The target is a thioredoxin family protein from Cyanophyceae.

Target sequence: MTSLELTPTAIGSYAPDFEIRGTDSEVHHLARYLEKFKAVAVVFMANTSTDVKMYIEQLKTLQNSLQGQGFTLIGINPHDGNQDPSESFENMKKFATEQKLNFPYLWDSTQDVTRSFGATKIPTVFLLDATSKVRYRGAIDDNSPTGVKEEYLVKAIAALLKGEEIETTTTEAVGSEVRWR

Starting binder: SEAERRARIERRYQARKARLREVREELRDELEAAEGDPRRERIIRLLLQILLILSQEDDRRYRASQ

Every gain, loss or lack of change described here is a computational estimate, as is every structure, and none has been measured.

## Mutant 1: D37->N/I53->T/E57->M

The binder's loop residue D37 has no steady contact with the target. On its second helix, I53 grazes target K162, and E57 sits near the like-charged target E164.

Predicted affinity rises, and this mutant becomes the reference. M57 rests against K162, T53 still grazes it, and N37 makes no lasting contact, while binder R39 loses its hydrogen bond to target N143. Methionine plausibly helps by removing a repulsion and covering the lysine's hydrocarbon stem, though the three swaps cannot be separated.

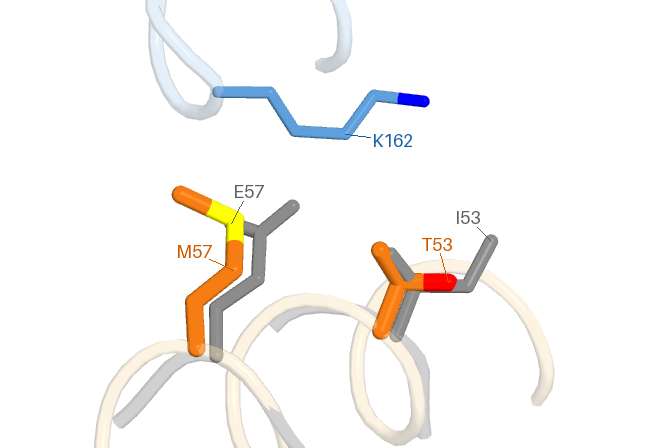
E57->M and I53->T beside target K162, with old side chains in gray, new ones in orange and target residues in blue. Throughout, dashed lines are the polar contacts of just the one model drawn; the text follows the consensus of the predictions, so the two can differ.

## Mutant 2: E4->R/L20->M/L47->I

E4 and L20, on the binder's first helix, make no steady contact. L47, on the second, lies against target L62 and L66.

The result is a predicted loss, so the reference stays. I47 meets target T61 and L62 but no longer L66, and binder L51 loses contact with target Q69. M20 brushes Q69, and R4 stays free. Isoleucine branches closer to the backbone than leucine, which may suit this hydrophobic patch less well.

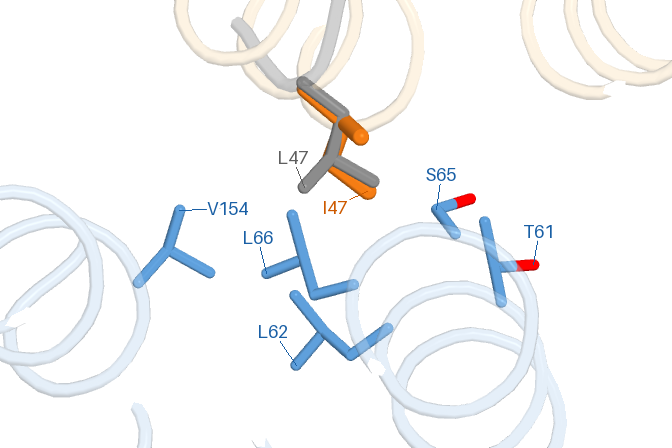
L47->I with target T61, L62, S65, L66 and V154.

## Mutant 3: E4->R/E26->R

Both swaps reverse a charge on the binder's first helix. E4 has no regular partner, while E26 hydrogen-bonds to target N64.

Predicted affinity is essentially unchanged, and neither swap is kept. R26 bonds to the backbone of N64, and R4 finds no partner. Elsewhere, binder R39 regains target N143 and binder T53 settles against target K162, but binder L51 and L54 lose target Q69 and K162, respectively. These exchanges may simply cancel.

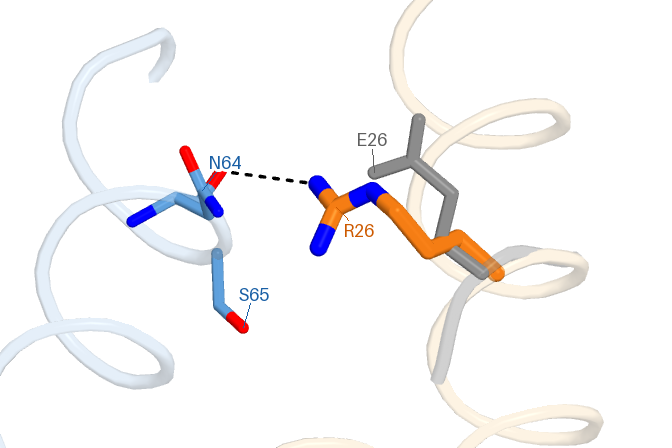
E26->R with target N64 and S65.

## Mutant 4: L46->R/L51->I

On the binder's second helix, L46 nestles against target E151 and V154, and L51 touches target Q69.

Predicted affinity falls sharply, and the reference stands. The mutant cannot be placed reliably on the target, so there are no new contacts to read. Arginine might seem a good partner for E151, but it also puts a charge where leucine covers a valine. That is a possible cost, as is the altered shape at 51.

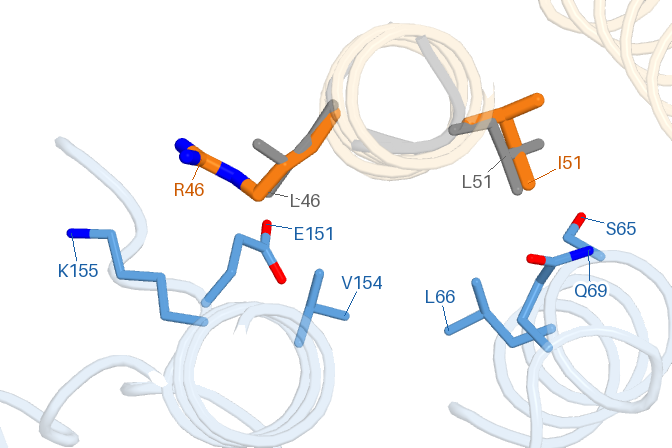
L46->R and L51->I with target S65, L66, Q69, E151, V154 and K155.

## Mutant 5: E30->R/L51->K

E30, on the binder's first helix, hydrogen-bonds to target T61, while binder L51 leans on target Q69.

This pair is predicted to diminish binding greatly and is dropped. No trustworthy binding arrangement emerges. Arginine cannot take over glutamate's role as a hydrogen-bond acceptor, and lysine brings charge to a position that held a nonpolar side chain. Either could be responsible.

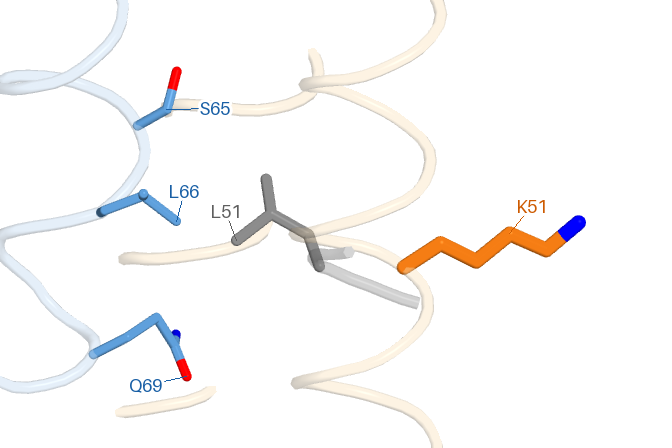
L51->K, with the mutant laid onto the earlier design's pose, near target S65, L66 and Q69.

## Mutant 6: R40->K/L46->V

Both swaps keep the chemical class of a residue on the binder's second helix. R40 hydrogen-bonds to target T61, and L46 contacts target E151 and V154.

A large predicted loss follows, leaving the reference in place. Again the binder's position is uncertain. Valine is shorter than leucine and less favorable in a helix, while lysine lacks arginine's broad hydrogen-bonding head, so reach and shape may matter as much as class.

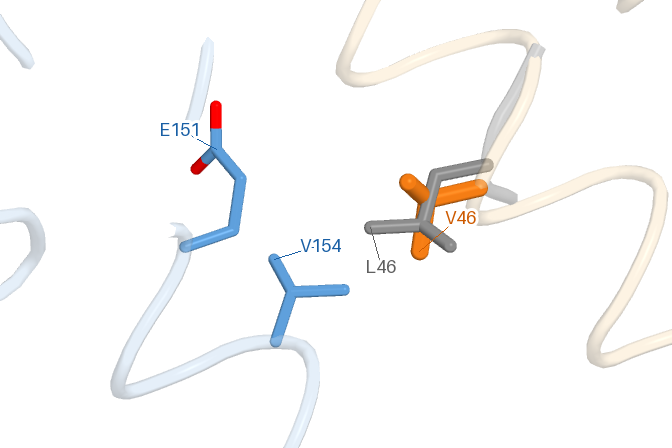
L46->V with target E151 and V154.

## Mutant 7: R40->K/L51->R

In the reference, binder R40 bonds to target T61 and binder L51 rests on target Q69.

The modelled interaction gets much weaker, and the mutant is set aside. The binder docks differently: K40 has no steady partner, and R51 lies against target N143, hydrogen-bonding to its backbone. That new bond belongs to a rearranged complex and apparently does not make up for the original fit.

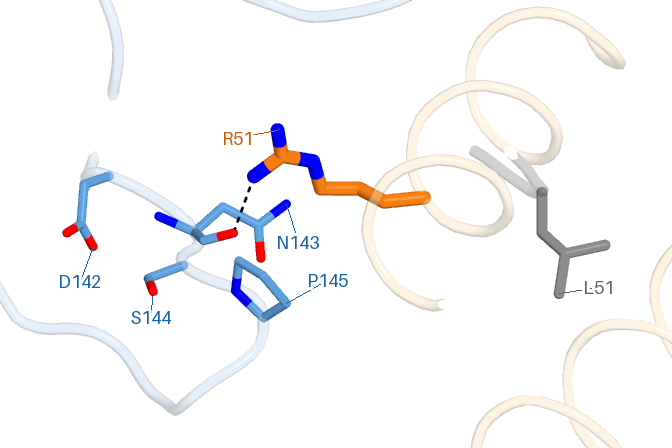
L51->R, with the old binder laid onto the new pose, near target D142, N143, S144 and P145.

## Mutant 8: R8->E/L20->M

Neither R8 nor L20, both on the binder's first helix, touches the target consistently.

Predicted affinity increases, making this the new reference. M20 lightly touches target Q69, binder L51 loses its contact there, and E8 has no target partner. The contacts do little to explain the gain. L20->M also appears in mutant 2, a predicted loss, which shows how much a swap's apparent value can depend on its companions.

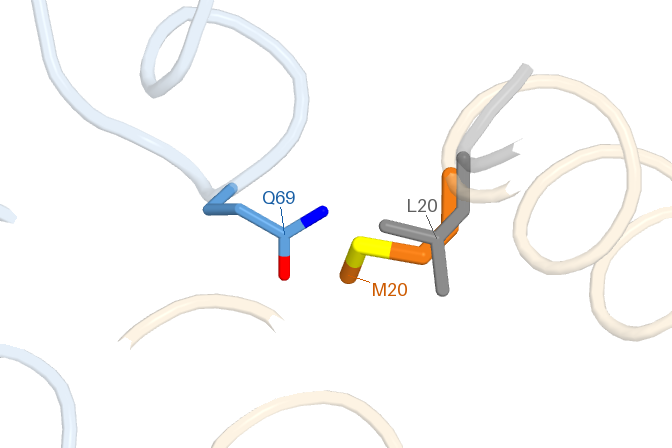
L20->M beside target Q69.

## Mutant 9: E26->Q/M57->H

Binder E26 hydrogen-bonds to target N64, and binder M57 lies along target K162.

Here predicted affinity decreases, so both original residues stay. Q26 preserves the bond to N64, but H57 only skims K162. The reduced packing at 57 is the more visible explanation, since a polar ring may follow the lysine's stem less well than flexible methionine. Losing the charge at 26 could also contribute.

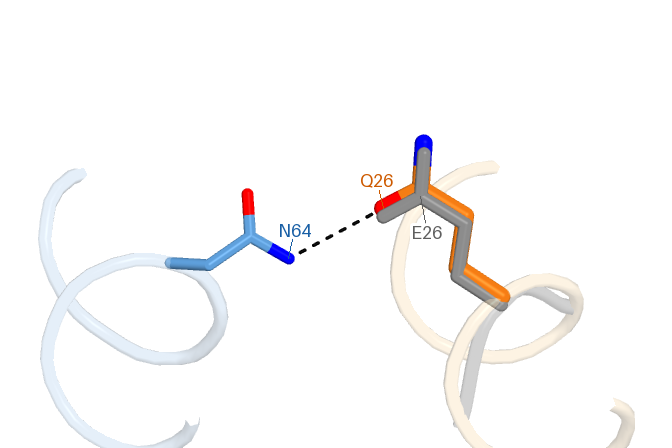
E26->Q beside target N64.

## Mutant 10: R19->F/L47->I/L51->A

R19, on the binder's first helix, has no stable contact. In the current reference, binder L47 and L51 both sit against target S65 and L66.

Predicted affinity drops steeply, and nothing is carried forward. F19 picks up target Q67 and G68, but I47 shifts to target T61 and L62, and the small A51 hardly reaches S65 and L66. Uncovering that part of the target helix probably costs more than the phenylalanine adds.

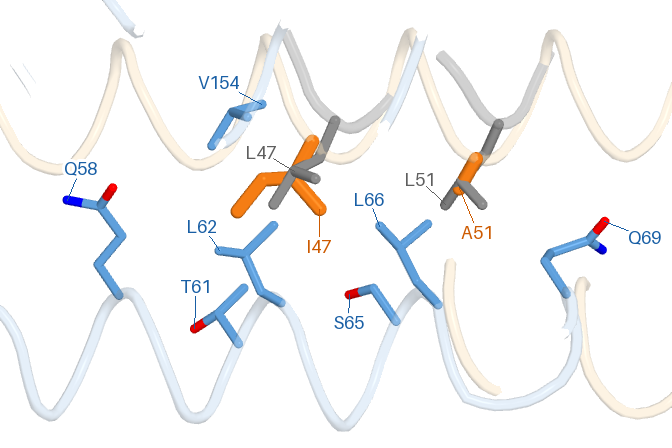
L47->I and L51->A with target Q58, T61, L62, S65, L66, Q69 and V154.

## Mutant 11: I9->A/E26->R

On the binder's first helix, I9 makes no lasting target contact and E26 bonds to target N64.

Together the swaps are predicted to boost binding, and both enter the reference. R26 hydrogen-bonds to the backbone of N64, while A9 remains without a partner. Arginine is a good donor for a backbone carbonyl, and alanine favors helices. However, R26 makes the same contact in mutant 3 with no net predicted gain, so it cannot take the credit alone.

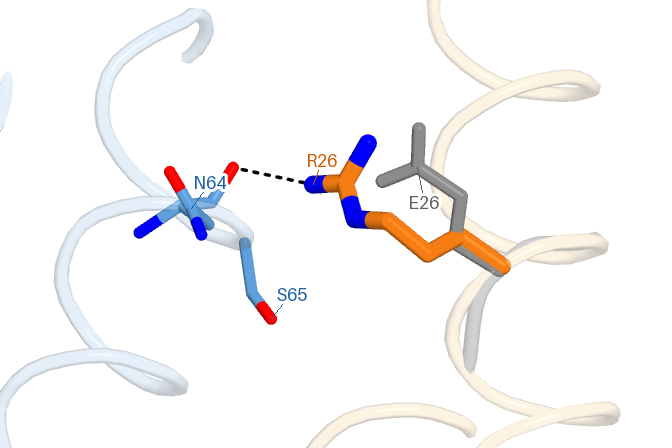
E26->R next to target N64 and S65.

## Mutant 12: R42->Y/T53->D/M57->Y

R42, on the binder's second helix, lies against target loop residues V148 and K149, hydrogen-bonds to their backbone and forms a salt bridge with target E151. Binder T53 and M57 both contact target K162.

The outcome is a large predicted loss, and the reference holds. Y42 keeps only packing against E151, D53 scarcely touches K162 despite its opposite charge, and Y57 has no steady contact. Binder R39 also loses its bond to target N143. Weakened contacts at both ends of the interface likely add up.

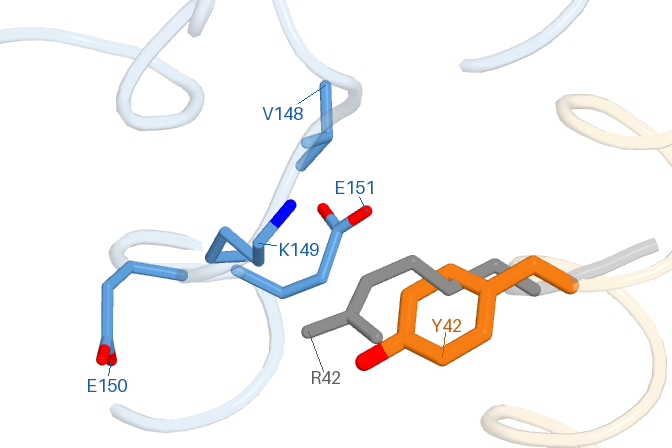
R42->Y with target V148, K149, E150 and E151.

## Mutant 13: R26->E/M57->T

Binder R26 bonds to the backbone of target N64, and binder M57 covers part of target K162.

The modelled interaction gets weaker, so the swaps are discarded. E26 still hydrogen-bonds to N64, but T57 loses touch with the target, although binder L54 gains contact with K162. Threonine may be too short to replace methionine, and undoing the arginine at 26 may cost something too.

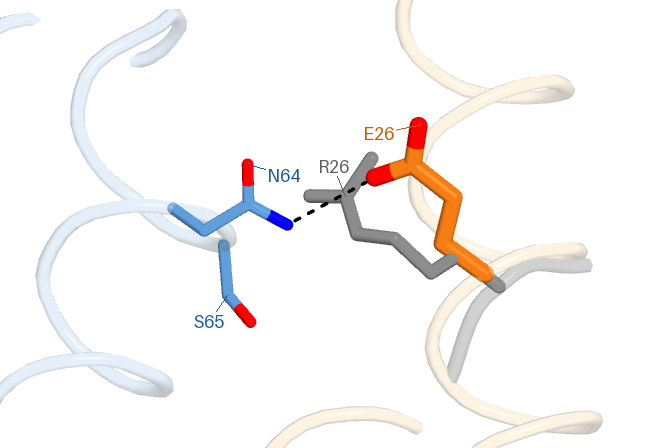
R26->E with target N64 and S65.

## Mutant 14: R40->H/L47->Y

Binder R40 hydrogen-bonds to target T61, and binder L47 fits against target L62, S65 and L66.

Predicted affinity falls a long way, and the reference is retained. No dependable placement is found for this mutant. Tyrosine may be too bulky for the leucine's site, and histidine may be too short to reach T61, but neither idea can be checked without a reliable structure.

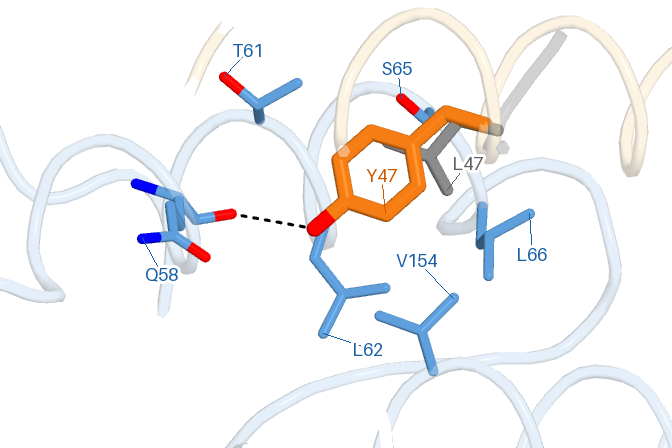
L47->Y with target Q58, T61, L62, S65, L66 and V154.

## Mutant 15: R42->E/T53->V

Binder R42 grips the target loop at V148 and K149 and pairs with target E151. Binder T53 rests on target K162.

These swaps are predicted to diminish binding and are not kept. E42 has no steady contact, as might be expected of an acid near E151, while V53 maintains the packing on K162. Binder R39 trades its bond to target N143 for a salt bridge with E151, and binder L51 and L54 gain target Q69 and K162, respectively. Those adjustments may cushion the loss of the arginine.

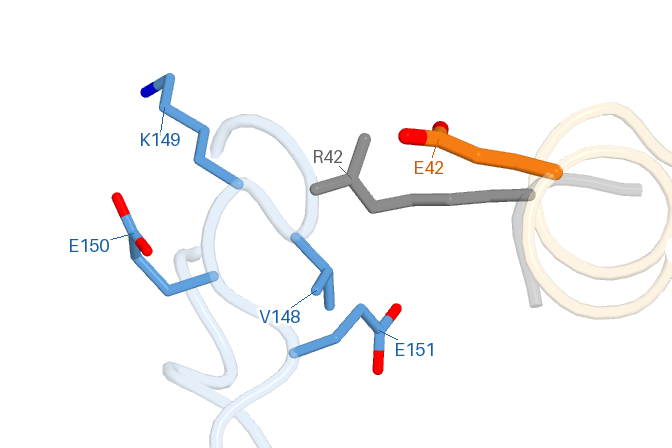
R42->E with target V148, K149, E150 and E151.

## Mutant 16: L27->E/L46->E

L27, on the binder's first helix, lightly touches target T61 and S65. Binder L46 sits against target E151 and V154.

Predicted affinity decreases sharply, so the reference is unchanged. The binding geometry is too uncertain to interpret. In the old arrangement, E46 would put a negative charge beside E151 and remove nonpolar cover from V154, which seems unfavorable. E27 could also disturb packing between the binder's helices.

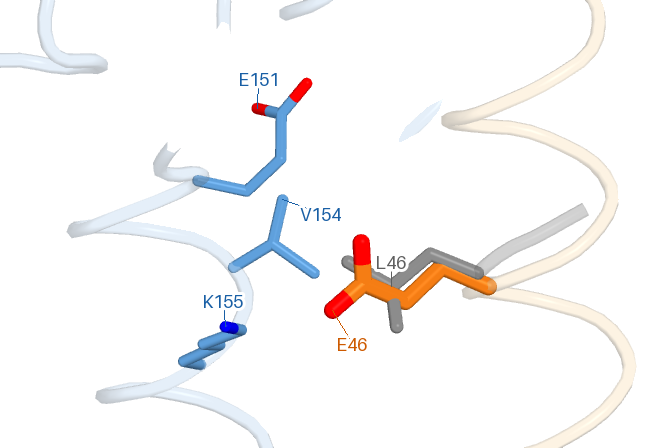
L46->E with target E151, V154 and K155.

## Mutant 17: R42->K/L46->A/L54->A

Binder R42 engages target V148, K149 and E151, and binder L46 contacts E151 and V154. Farther along the second helix, L54 lies against target Q69 and L161.

The modelled interaction becomes far weaker, and the mutant is rejected. It has no reliable position on the target. Lysine keeps the charge at 42 but probably cannot reproduce arginine's hydrogen bonds, and the alanines remove much of the hydrophobic surface.

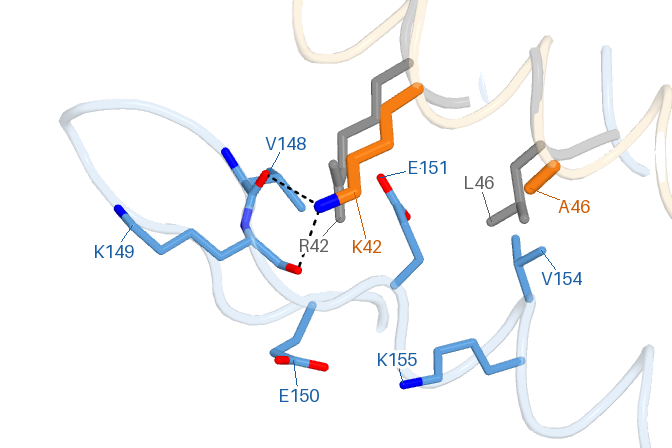
R42->K and L46->A with target V148, K149, E150, E151, V154 and K155.

## The resulting design

The best design is mutant 11, which carries R8->E/I9->A/L20->M/E26->R/D37->N/I53->T/E57->M. Its predicted affinity is far higher than that of the starting binder, and its interface is modelled with confidence.

Final binder: SEAERRAEAERRYQARKARMREVRERLRDELEAAEGNPRRERIIRLLLQILLTLSQMDDRRYRASQ

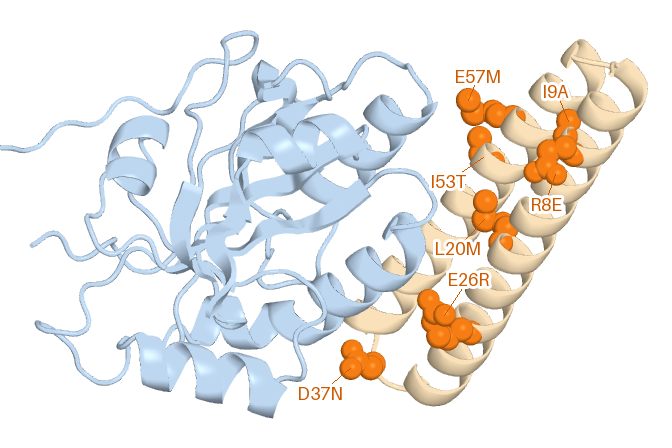
The whole final complex, with the target in pale blue, the binder in pale orange and side chains that differ from the start as orange spheres.

## What this target wants

The predictions favor a nonpolar strip along the binder's second helix. I43 meets target Q58, E151 and V154; L46 meets E151 and V154; L47 meets L62, S65 and L66; I50 meets A158; and L54 meets Q69 and L161. Every mutant that replaces L46, L47 or the nearby L51 shows a predicted loss, even with similar side chains. No swap is tested alone, and I43 and I50 are never varied.

Around this strip, the predictions favor long hydrogen-bonding side chains. Binder R42 holds the target's V148 and K149 backbone and pairs with E151, binder R39 reaches target D141 and N143, and binder R40 and E30 bond to target T61. At binder position 26, arginine, glutamate and glutamine all reach target N64, and the best design uses arginine.

At the far edge, flexible methionine is favored at binder position 57, joining T53 against target K162, while binder M20 covers target Q69. The changes to avoid, on these predictions, are charging, shrinking or reshaping the central leucines, replacing R40 or R42, and placing acids near target E151 or E164.